Mutations in a nanobody designed against a carboxymuconolactone decarboxylase-like protein

The target is a carboxymuconolactone decarboxylase-like domain-containing protein from Flavobacteriaceae.

Target sequence: MKTTTGHVNTSVEIRQLELVRLRIGYINECPFAINLHYNELKSLGETDYKLLLVSVWREAPHFSEKEIALFTLTDYIISYENDMRPENVFALLKPHFNKEQITTLTQVVKQIDLWTRSIKHLKLITTCKNKVTKNVVI

Starting nanobody sequence, numbered sequentially and not by an antibody scheme: QVQLQESGGGLVQAGGSLRLSCAASGSISSGDIMGWYRQAPGKEREFVAAINGVGYAAYADSVKGRFTISRDNAKNTVYLQMNSLKPEDTAVYYCAVLSVRGSGRVYWGQGTQVTVSS

All structures and outcomes described here are computed predictions, not measurements, and real binding may differ.

The first round introduces N52W+R101N, and predicted affinity falls sharply. In the starting design, Asn52 of the binder's CDR2 rests against target Leu52, and Arg101 of CDR3 forms a salt bridge with target Glu29. The variant cannot be placed reliably on the target. Tryptophan may be too bulky for its site, and asparagine cannot supply the charge for the salt bridge, but the two effects are not separable. The starting design remains the baseline.

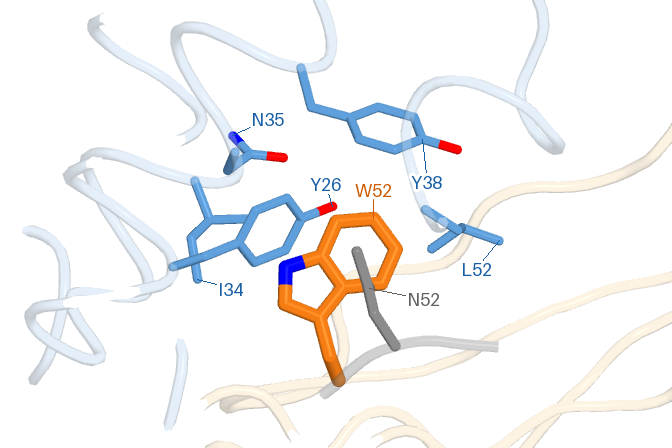
The site of N52W, with the old side chain in gray, the new one in orange, and target Tyr26, Ile34, Asn35, Tyr38 and Leu52 in blue. Only one of the repeated predictions is pictured each time, with dashes for its possible hydrogen bonds; the text counts only contacts that most of the models share.

Round two makes I33Q in CDR1, which is superior by the score. Binder Ile33 lies against target Leu52 and Leu53, whereas glutamine keeps Leu52, reaches target Tyr26 and hydrogen bonds to target Ser55. Elsewhere, binder Gly31 loses its backbone hydrogen bond to Ser55, while binder Ser30 gains one to the backbone of target Glu29 and binder Tyr37 gains one to target Tyr49. Engaging Tyr26 and Ser55 from this position plausibly contributes to the gain, and I33Q enters the baseline.

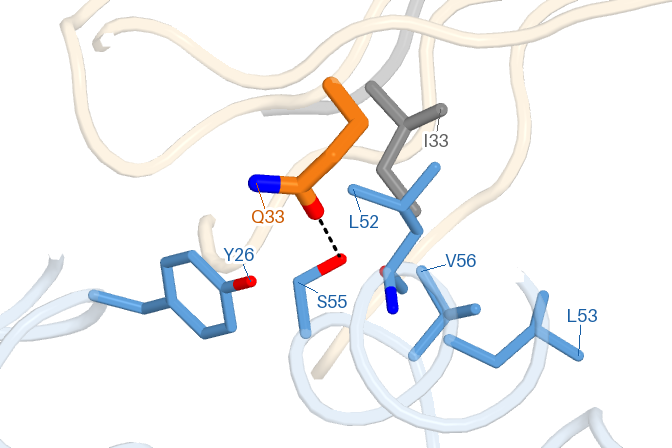
I33Q beside target Tyr26, Leu52, Leu53 and Ser55.

With A58T in round three, predicted affinity falls steeply. Binder Ala58, in CDR2, sits against target Asp48 and Tyr49, and the threonine variant has no dependable binding mode. Because this mutation comes alone, it suggests that the space against this target helix fits a methyl group but not a larger, branched side chain. Alanine is retained.

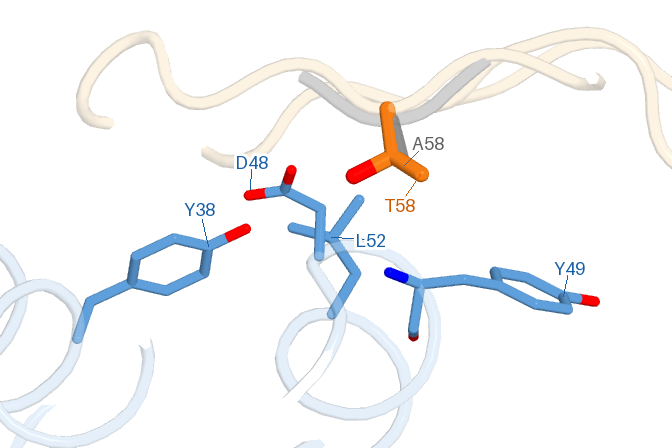
A58T overlaid on the earlier design's pose, with target Tyr38, Asp48, Tyr49 and Leu52.

Round four tests G31F+S99W, and the pair is far inferior by the score. Binder Gly31 and Ser99 only graze the target in the baseline. The new Phe31 lies against target Glu29 and Pro31, while Trp99 finds no lasting partner. CDR3 gains contacts with target Tyr80, but binder Ser29 and Ser30 both lose theirs with Glu29. The phenyl ring may be displacing its CDR1 neighbours, although the tryptophan could also be responsible. Neither mutation is kept.

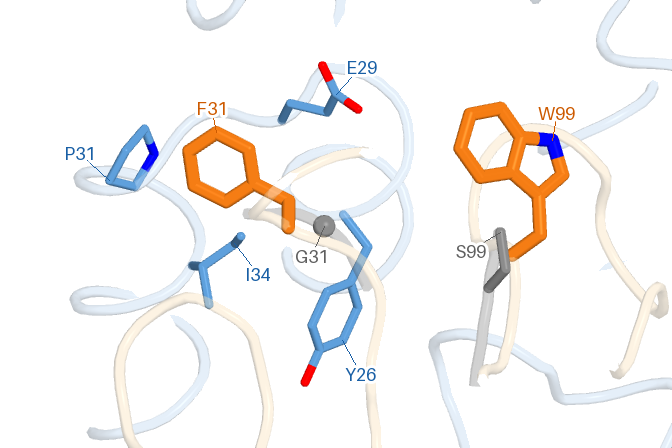
G31F+S99W with target Tyr26, Glu29, Pro31 and Ile34.

In round five, Y56N+V106I makes predicted affinity rise. Binder Tyr56 hydrogen bonds to target Asn35 and Asn39 and also touches target Tyr38, and the smaller asparagine retains only the Tyr38 contact. In CDR3, Val106 scarcely reaches target Val56, whereas isoleucine, one carbon larger, settles against target Val56 and Glu59. The hydrogen bonds of the tyrosine thus appear dispensable, and the added packing may help, though neither mutation can be credited alone. Both join the baseline.

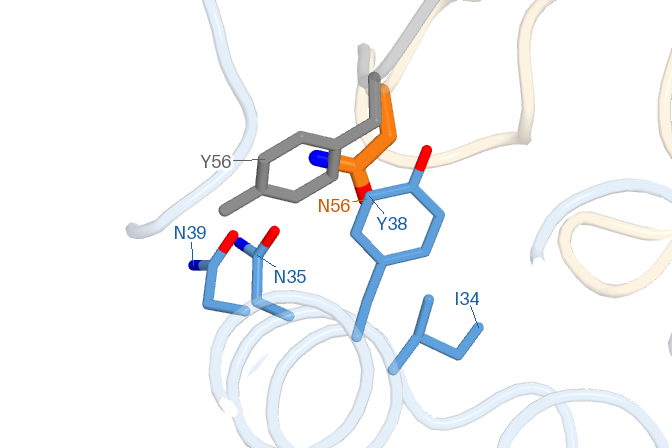
Y56N beside target Ile34, Asn35, Tyr38 and Asn39.

Round six brings G53A+V54M, which is markedly inferior by the score and is discarded. Binder Val54 covers target Pro31, Ile34 and Asn35 and makes a backbone hydrogen bond to target Thr133. Methionine keeps only Ile34 and Asn35, and binder Ala53 loses the faint contact that glycine has with target Val136. The hydrogen bonds from binder Tyr37 to target Tyr49 and from binder Leu98 to target Ser55 also disappear. A long, flexible side chain may fit this patch less well than compact valine.

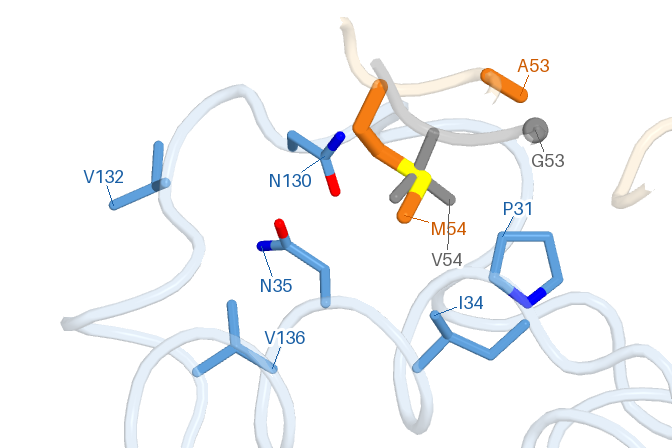
G53A+V54M near target Pro31, Ile34, Asn35 and Val136.

V54E follows in round seven, and predicted affinity falls a long way. The contacts of binder Val54 with target Pro31, Ile34 and Asn35 give way to a complex too uncertain to interpret. A likely reason is the cost of pressing a carboxylate against a largely nonpolar surface, consistent with a preference for a short hydrophobic residue here. The baseline keeps valine.

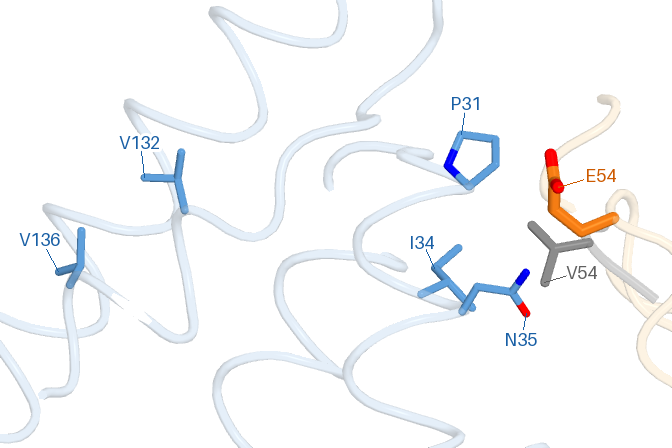
V54E among target Pro31, Ile34, Asn35, Val132 and Val136.

Round eight examines G31L, which is inferior by the score and is not adopted. Where binder Gly31 only brushes the surface, leucine lies against target Glu29 and Pro31, as phenylalanine does in round four. Again binder Ser29 loses Glu29. In addition, binder Val100 exchanges target Ile27 for Glu29, and binder Leu98 loses its backbone hydrogen bond to target Ser55. A large side chain at position 31 seems to make its contacts at the expense of existing ones.

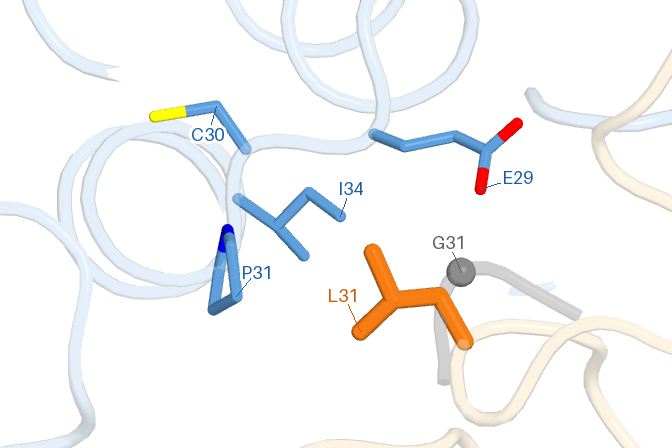
G31L, with the old binder overlaid on the new pose, beside target Glu29, Cys30, Pro31 and Ile34.

For A50M+A58Y+R101Y in round nine, predicted affinity falls heavily, and the baseline stands. No credible complex emerges to compare with the old contacts, in which binder Ala50 lies just within reach of target Leu52, Ala58 meets target Asp48 and Tyr49, and Arg101 pairs with target Glu29. Given the result with threonine, tyrosine at position 58 is a reasonable suspect, but the other mutations may contribute.

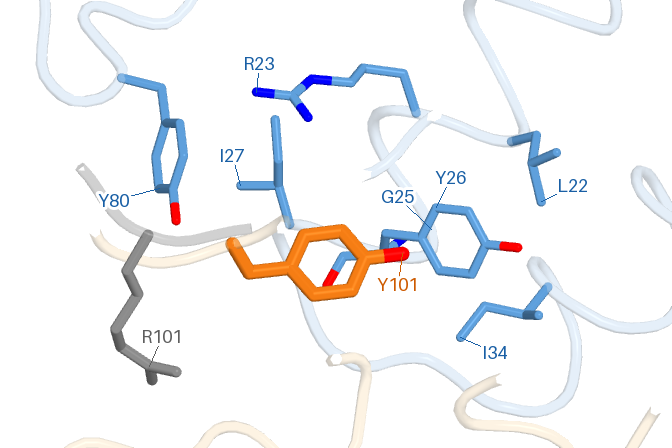
R101Y overlaid on the earlier design's pose, near target Arg23, Tyr26, Ile27 and Tyr80.

Round ten combines I51L+G55P+I106Y and is also far inferior by the score. In the baseline, binder Ile51 touches target Asn135, Gly55 skims target Thr133 and Val136, and Ile106 lies on target Val56 and Glu59. The placement of the variant is uncertain, so its contacts offer no explanation. Proline could distort the CDR2 turn, or tyrosine could overfill the site at 106. All three mutations are dropped.

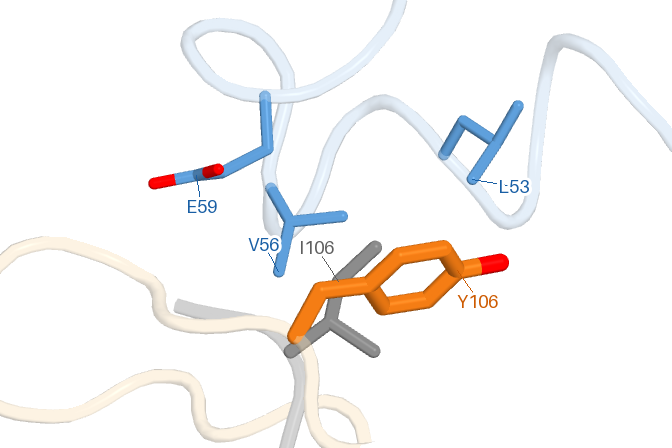
I106Y with target Leu53, Val56 and Glu59.

N52S+A58I, in round eleven, produces a large fall in predicted affinity and is rejected. It alters the binder residues that meet target Leu52, Asp48 and Tyr49, and the nanobody no longer docks convincingly. Isoleucine joins threonine and tyrosine as a larger replacement for binder Ala58 that accompanies this behaviour, which supports a size limit without excluding an effect of the serine.

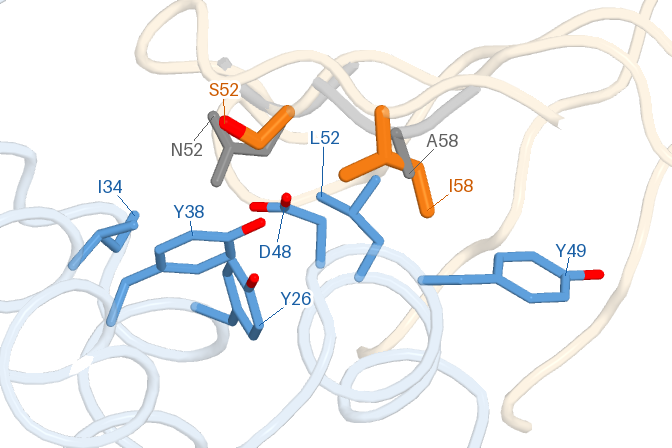
N52S+A58I overlaid on the earlier design's pose, with target Tyr26, Asp48, Tyr49 and Leu52.

Round twelve changes CDR3 with R101Y+G102N+I106K, and the result is inferior by the score. Binder Tyr101 replaces the salt bridge to target Glu29 with a hydrogen bond and also engages target Tyr80, while Asn102 preserves the backbone hydrogen bond to target Glu81. Binder Lys106, however, gives up the packing on target Val56 and Glu59 and forms no stable ion pair with the glutamate. Binder Gln33 also loses target Tyr26 and Ser55. These losses seem to outweigh the gains, and the baseline is unchanged.

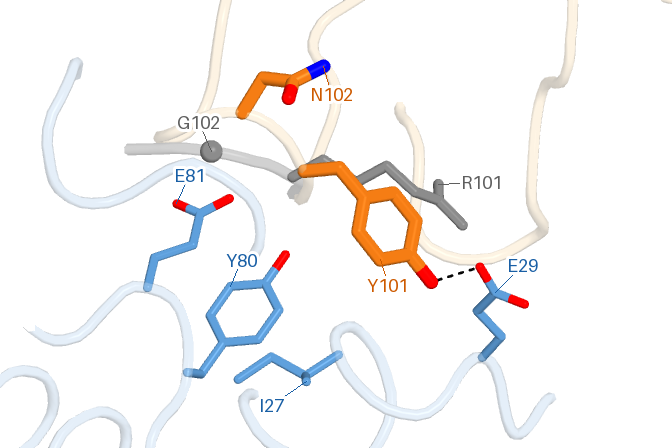
R101Y+G102N beside target Ile27, Glu29, Tyr80 and Glu81.

With N52R+R101E+S103N in round thirteen, predicted affinity falls drastically. No trustworthy pose is found, so any explanation rests on the baseline contacts. Arginine may crowd the place where binder Asn52 meets target Leu52, and glutamate at 101 would face the like charge of its former partner, target Glu29. Binder Ser103 has only a marginal contact with target Arg58 to lose. None of these mutations is carried forward.

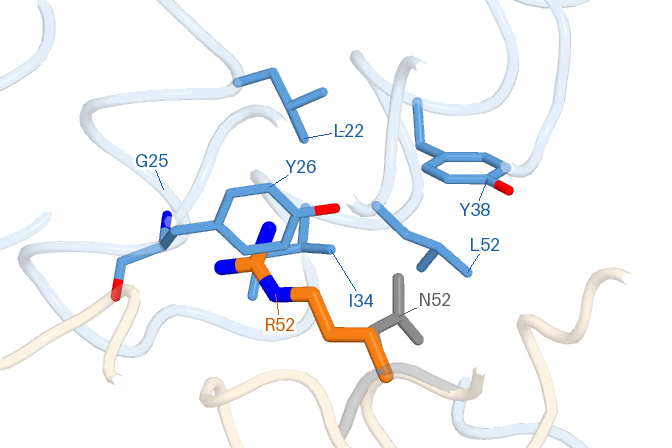
N52R overlaid on the earlier design's pose, among target Tyr26, Ile34, Tyr38 and Leu52.

Round fourteen introduces S30H+Q33L, which is far inferior by the score and is set aside. Binder His30 reaches target Pro31, where serine makes only glancing contacts nearby. Binder Leu33 keeps target Leu52 but loses the contacts of glutamine with target Tyr26 and Ser55, and the hydrogen bonds made by binder Tyr37 and Leu98 vanish as well. Leucine resembles the original isoleucine in missing Tyr26 and Ser55, which may matter, although the histidine could share the blame.

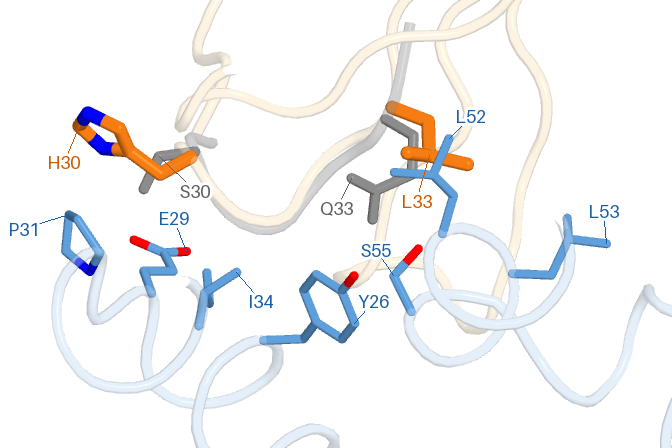
S30H+Q33L with target Tyr26, Glu29, Pro31, Leu52 and Ser55.

In round fifteen, G53T+N56H+S99R causes predicted affinity to fall. Binder His56 keeps target Tyr38 and recovers the hydrogen bonds to target Asn35 and Asn39, while binder Thr53 and Arg99 remain as peripheral as the residues they replace. Smaller gains elsewhere come with the loss of the contacts from binder Ser29 to target Glu29 and from binder Leu98 to target Ser55. The contacts do not clearly explain the decline, but extra hydrogen bonds at position 56 again bring no evident advantage. The baseline is retained.

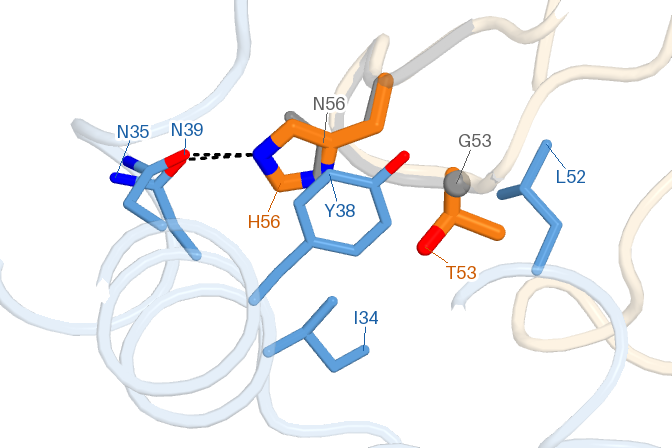
G53T+N56H near target Ile34, Asn35, Tyr38 and Asn39.

Round sixteen tests G31S+N52K+R105N, which is inferior by the score by a wide margin and is not kept. The variant has no well-defined position on the target. Binder Gly31 and Arg105 hardly contact the target in the baseline, so suspicion rests on the replacement of binder Asn52 next to target Leu52. Tryptophan, serine, arginine and lysine there all accompany an unreliable pose, suggesting a need for both the size and the polarity of asparagine, although none is tested alone.

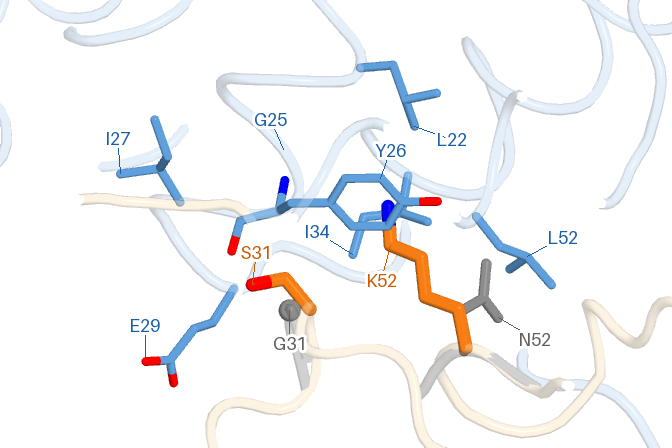
G31S+N52K overlaid on the earlier design's pose, with target Tyr26, Glu29, Ile34 and Leu52.

G102D is the sole mutation of round seventeen, and predicted affinity falls sharply. The backbone of binder Gly102 hydrogen bonds to target Glu81, whereas aspartate makes only slight contact with it, perhaps because the two carboxylates repel. The disturbance extends to CDR1, where Gln33 loses target Tyr26, Leu52 and Ser55, showing how a change in one loop can unseat another. Glycine stays in the baseline.

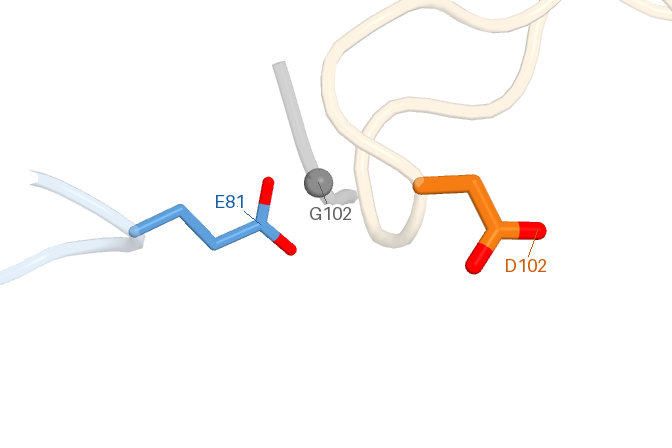
G102D beside target Glu81.

Round eighteen applies Q33V+G53A+G102P, and predicted affinity rises. Binder Pro102 trades the hydrogen bond to target Glu81 for packing against target Ile27, Asp75 and Ser79 and a backbone hydrogen bond to target Arg58. Its ring may also stiffen CDR3. Binder Val33 lacks the hydrogen bond of glutamine yet still touches target Tyr26, Leu52 and Ser55, while Ala53, like glycine, only grazes target Val136. Binder Asn52 gains a hydrogen bond to Tyr26 and binder Val100 a backbone one to target Arg23, though binder Leu98 loses its bond to Ser55. Proline shows the greatest change in contacts, but the gain belongs to the three mutations together, and all are kept.

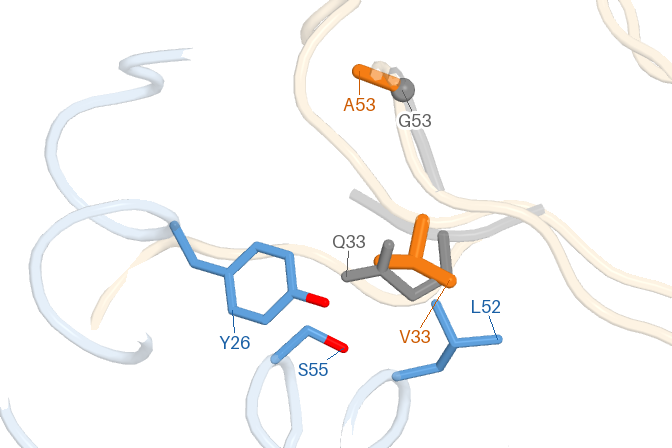
Q33V+G53A with target Tyr26, Leu52 and Ser55.

This design, which differs from the start by I33V+G53A+Y56N+G102P+V106I, is the best overall. It is far superior to the starting nanobody by the score, and its interface is predicted with confidence.

Final sequence: QVQLQESGGGLVQAGGSLRLSCAASGSISSGDVMGWYRQAPGKEREFVAAINAVGNAAYADSVKGRFTISRDNAKNTVYLQMNSLKPEDTAVYYCAVLSVRPSGRIYWGQGTQVTVSS

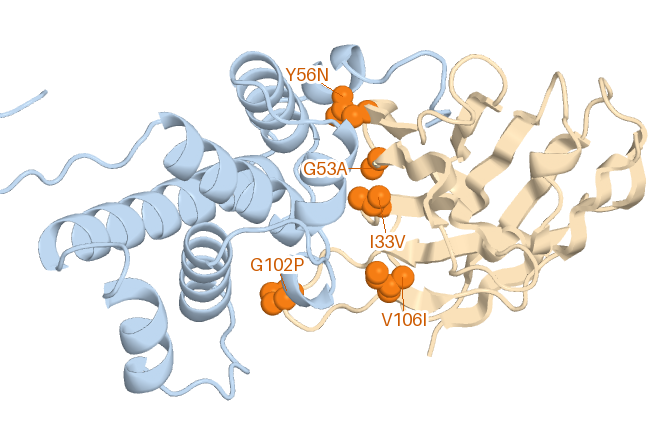
The whole final complex, with the target in pale blue, the binder in pale orange and the side chains that differ from the start as orange spheres.

Against this target, the predictions favor compact side chains that fit closely. Binder position 33 does best when it reaches target Tyr26, Leu52 and Ser55 together, as valine and glutamine do. In CDR2, the preferred residues are Asn52 against target Tyr26 and Leu52, Val54 on target Pro31 and Ile34, and Ala58 against target Asp48 and Tyr49, with Asn56 sufficient beside target Tyr38. In CDR3, the favored design has nonpolar Leu98 and Ile106 on target Val56, Val100 on target Tyr26, and Pro102 against target Ile27, Asp75 and Ser79. The unmutated framework adds Tyr37 and Phe47 at target Tyr49, and residues 70 to 73 alongside target Asn135 to Val137.

The predictions most clearly disfavor enlarging binder Ala58, placing an acidic residue at 54 or 102, and putting a bulky hydrophobic residue at 31. Replacing binder Asn52, or putting tyrosine or lysine at 106, also looks unfavorable, though that evidence comes only from combined mutations.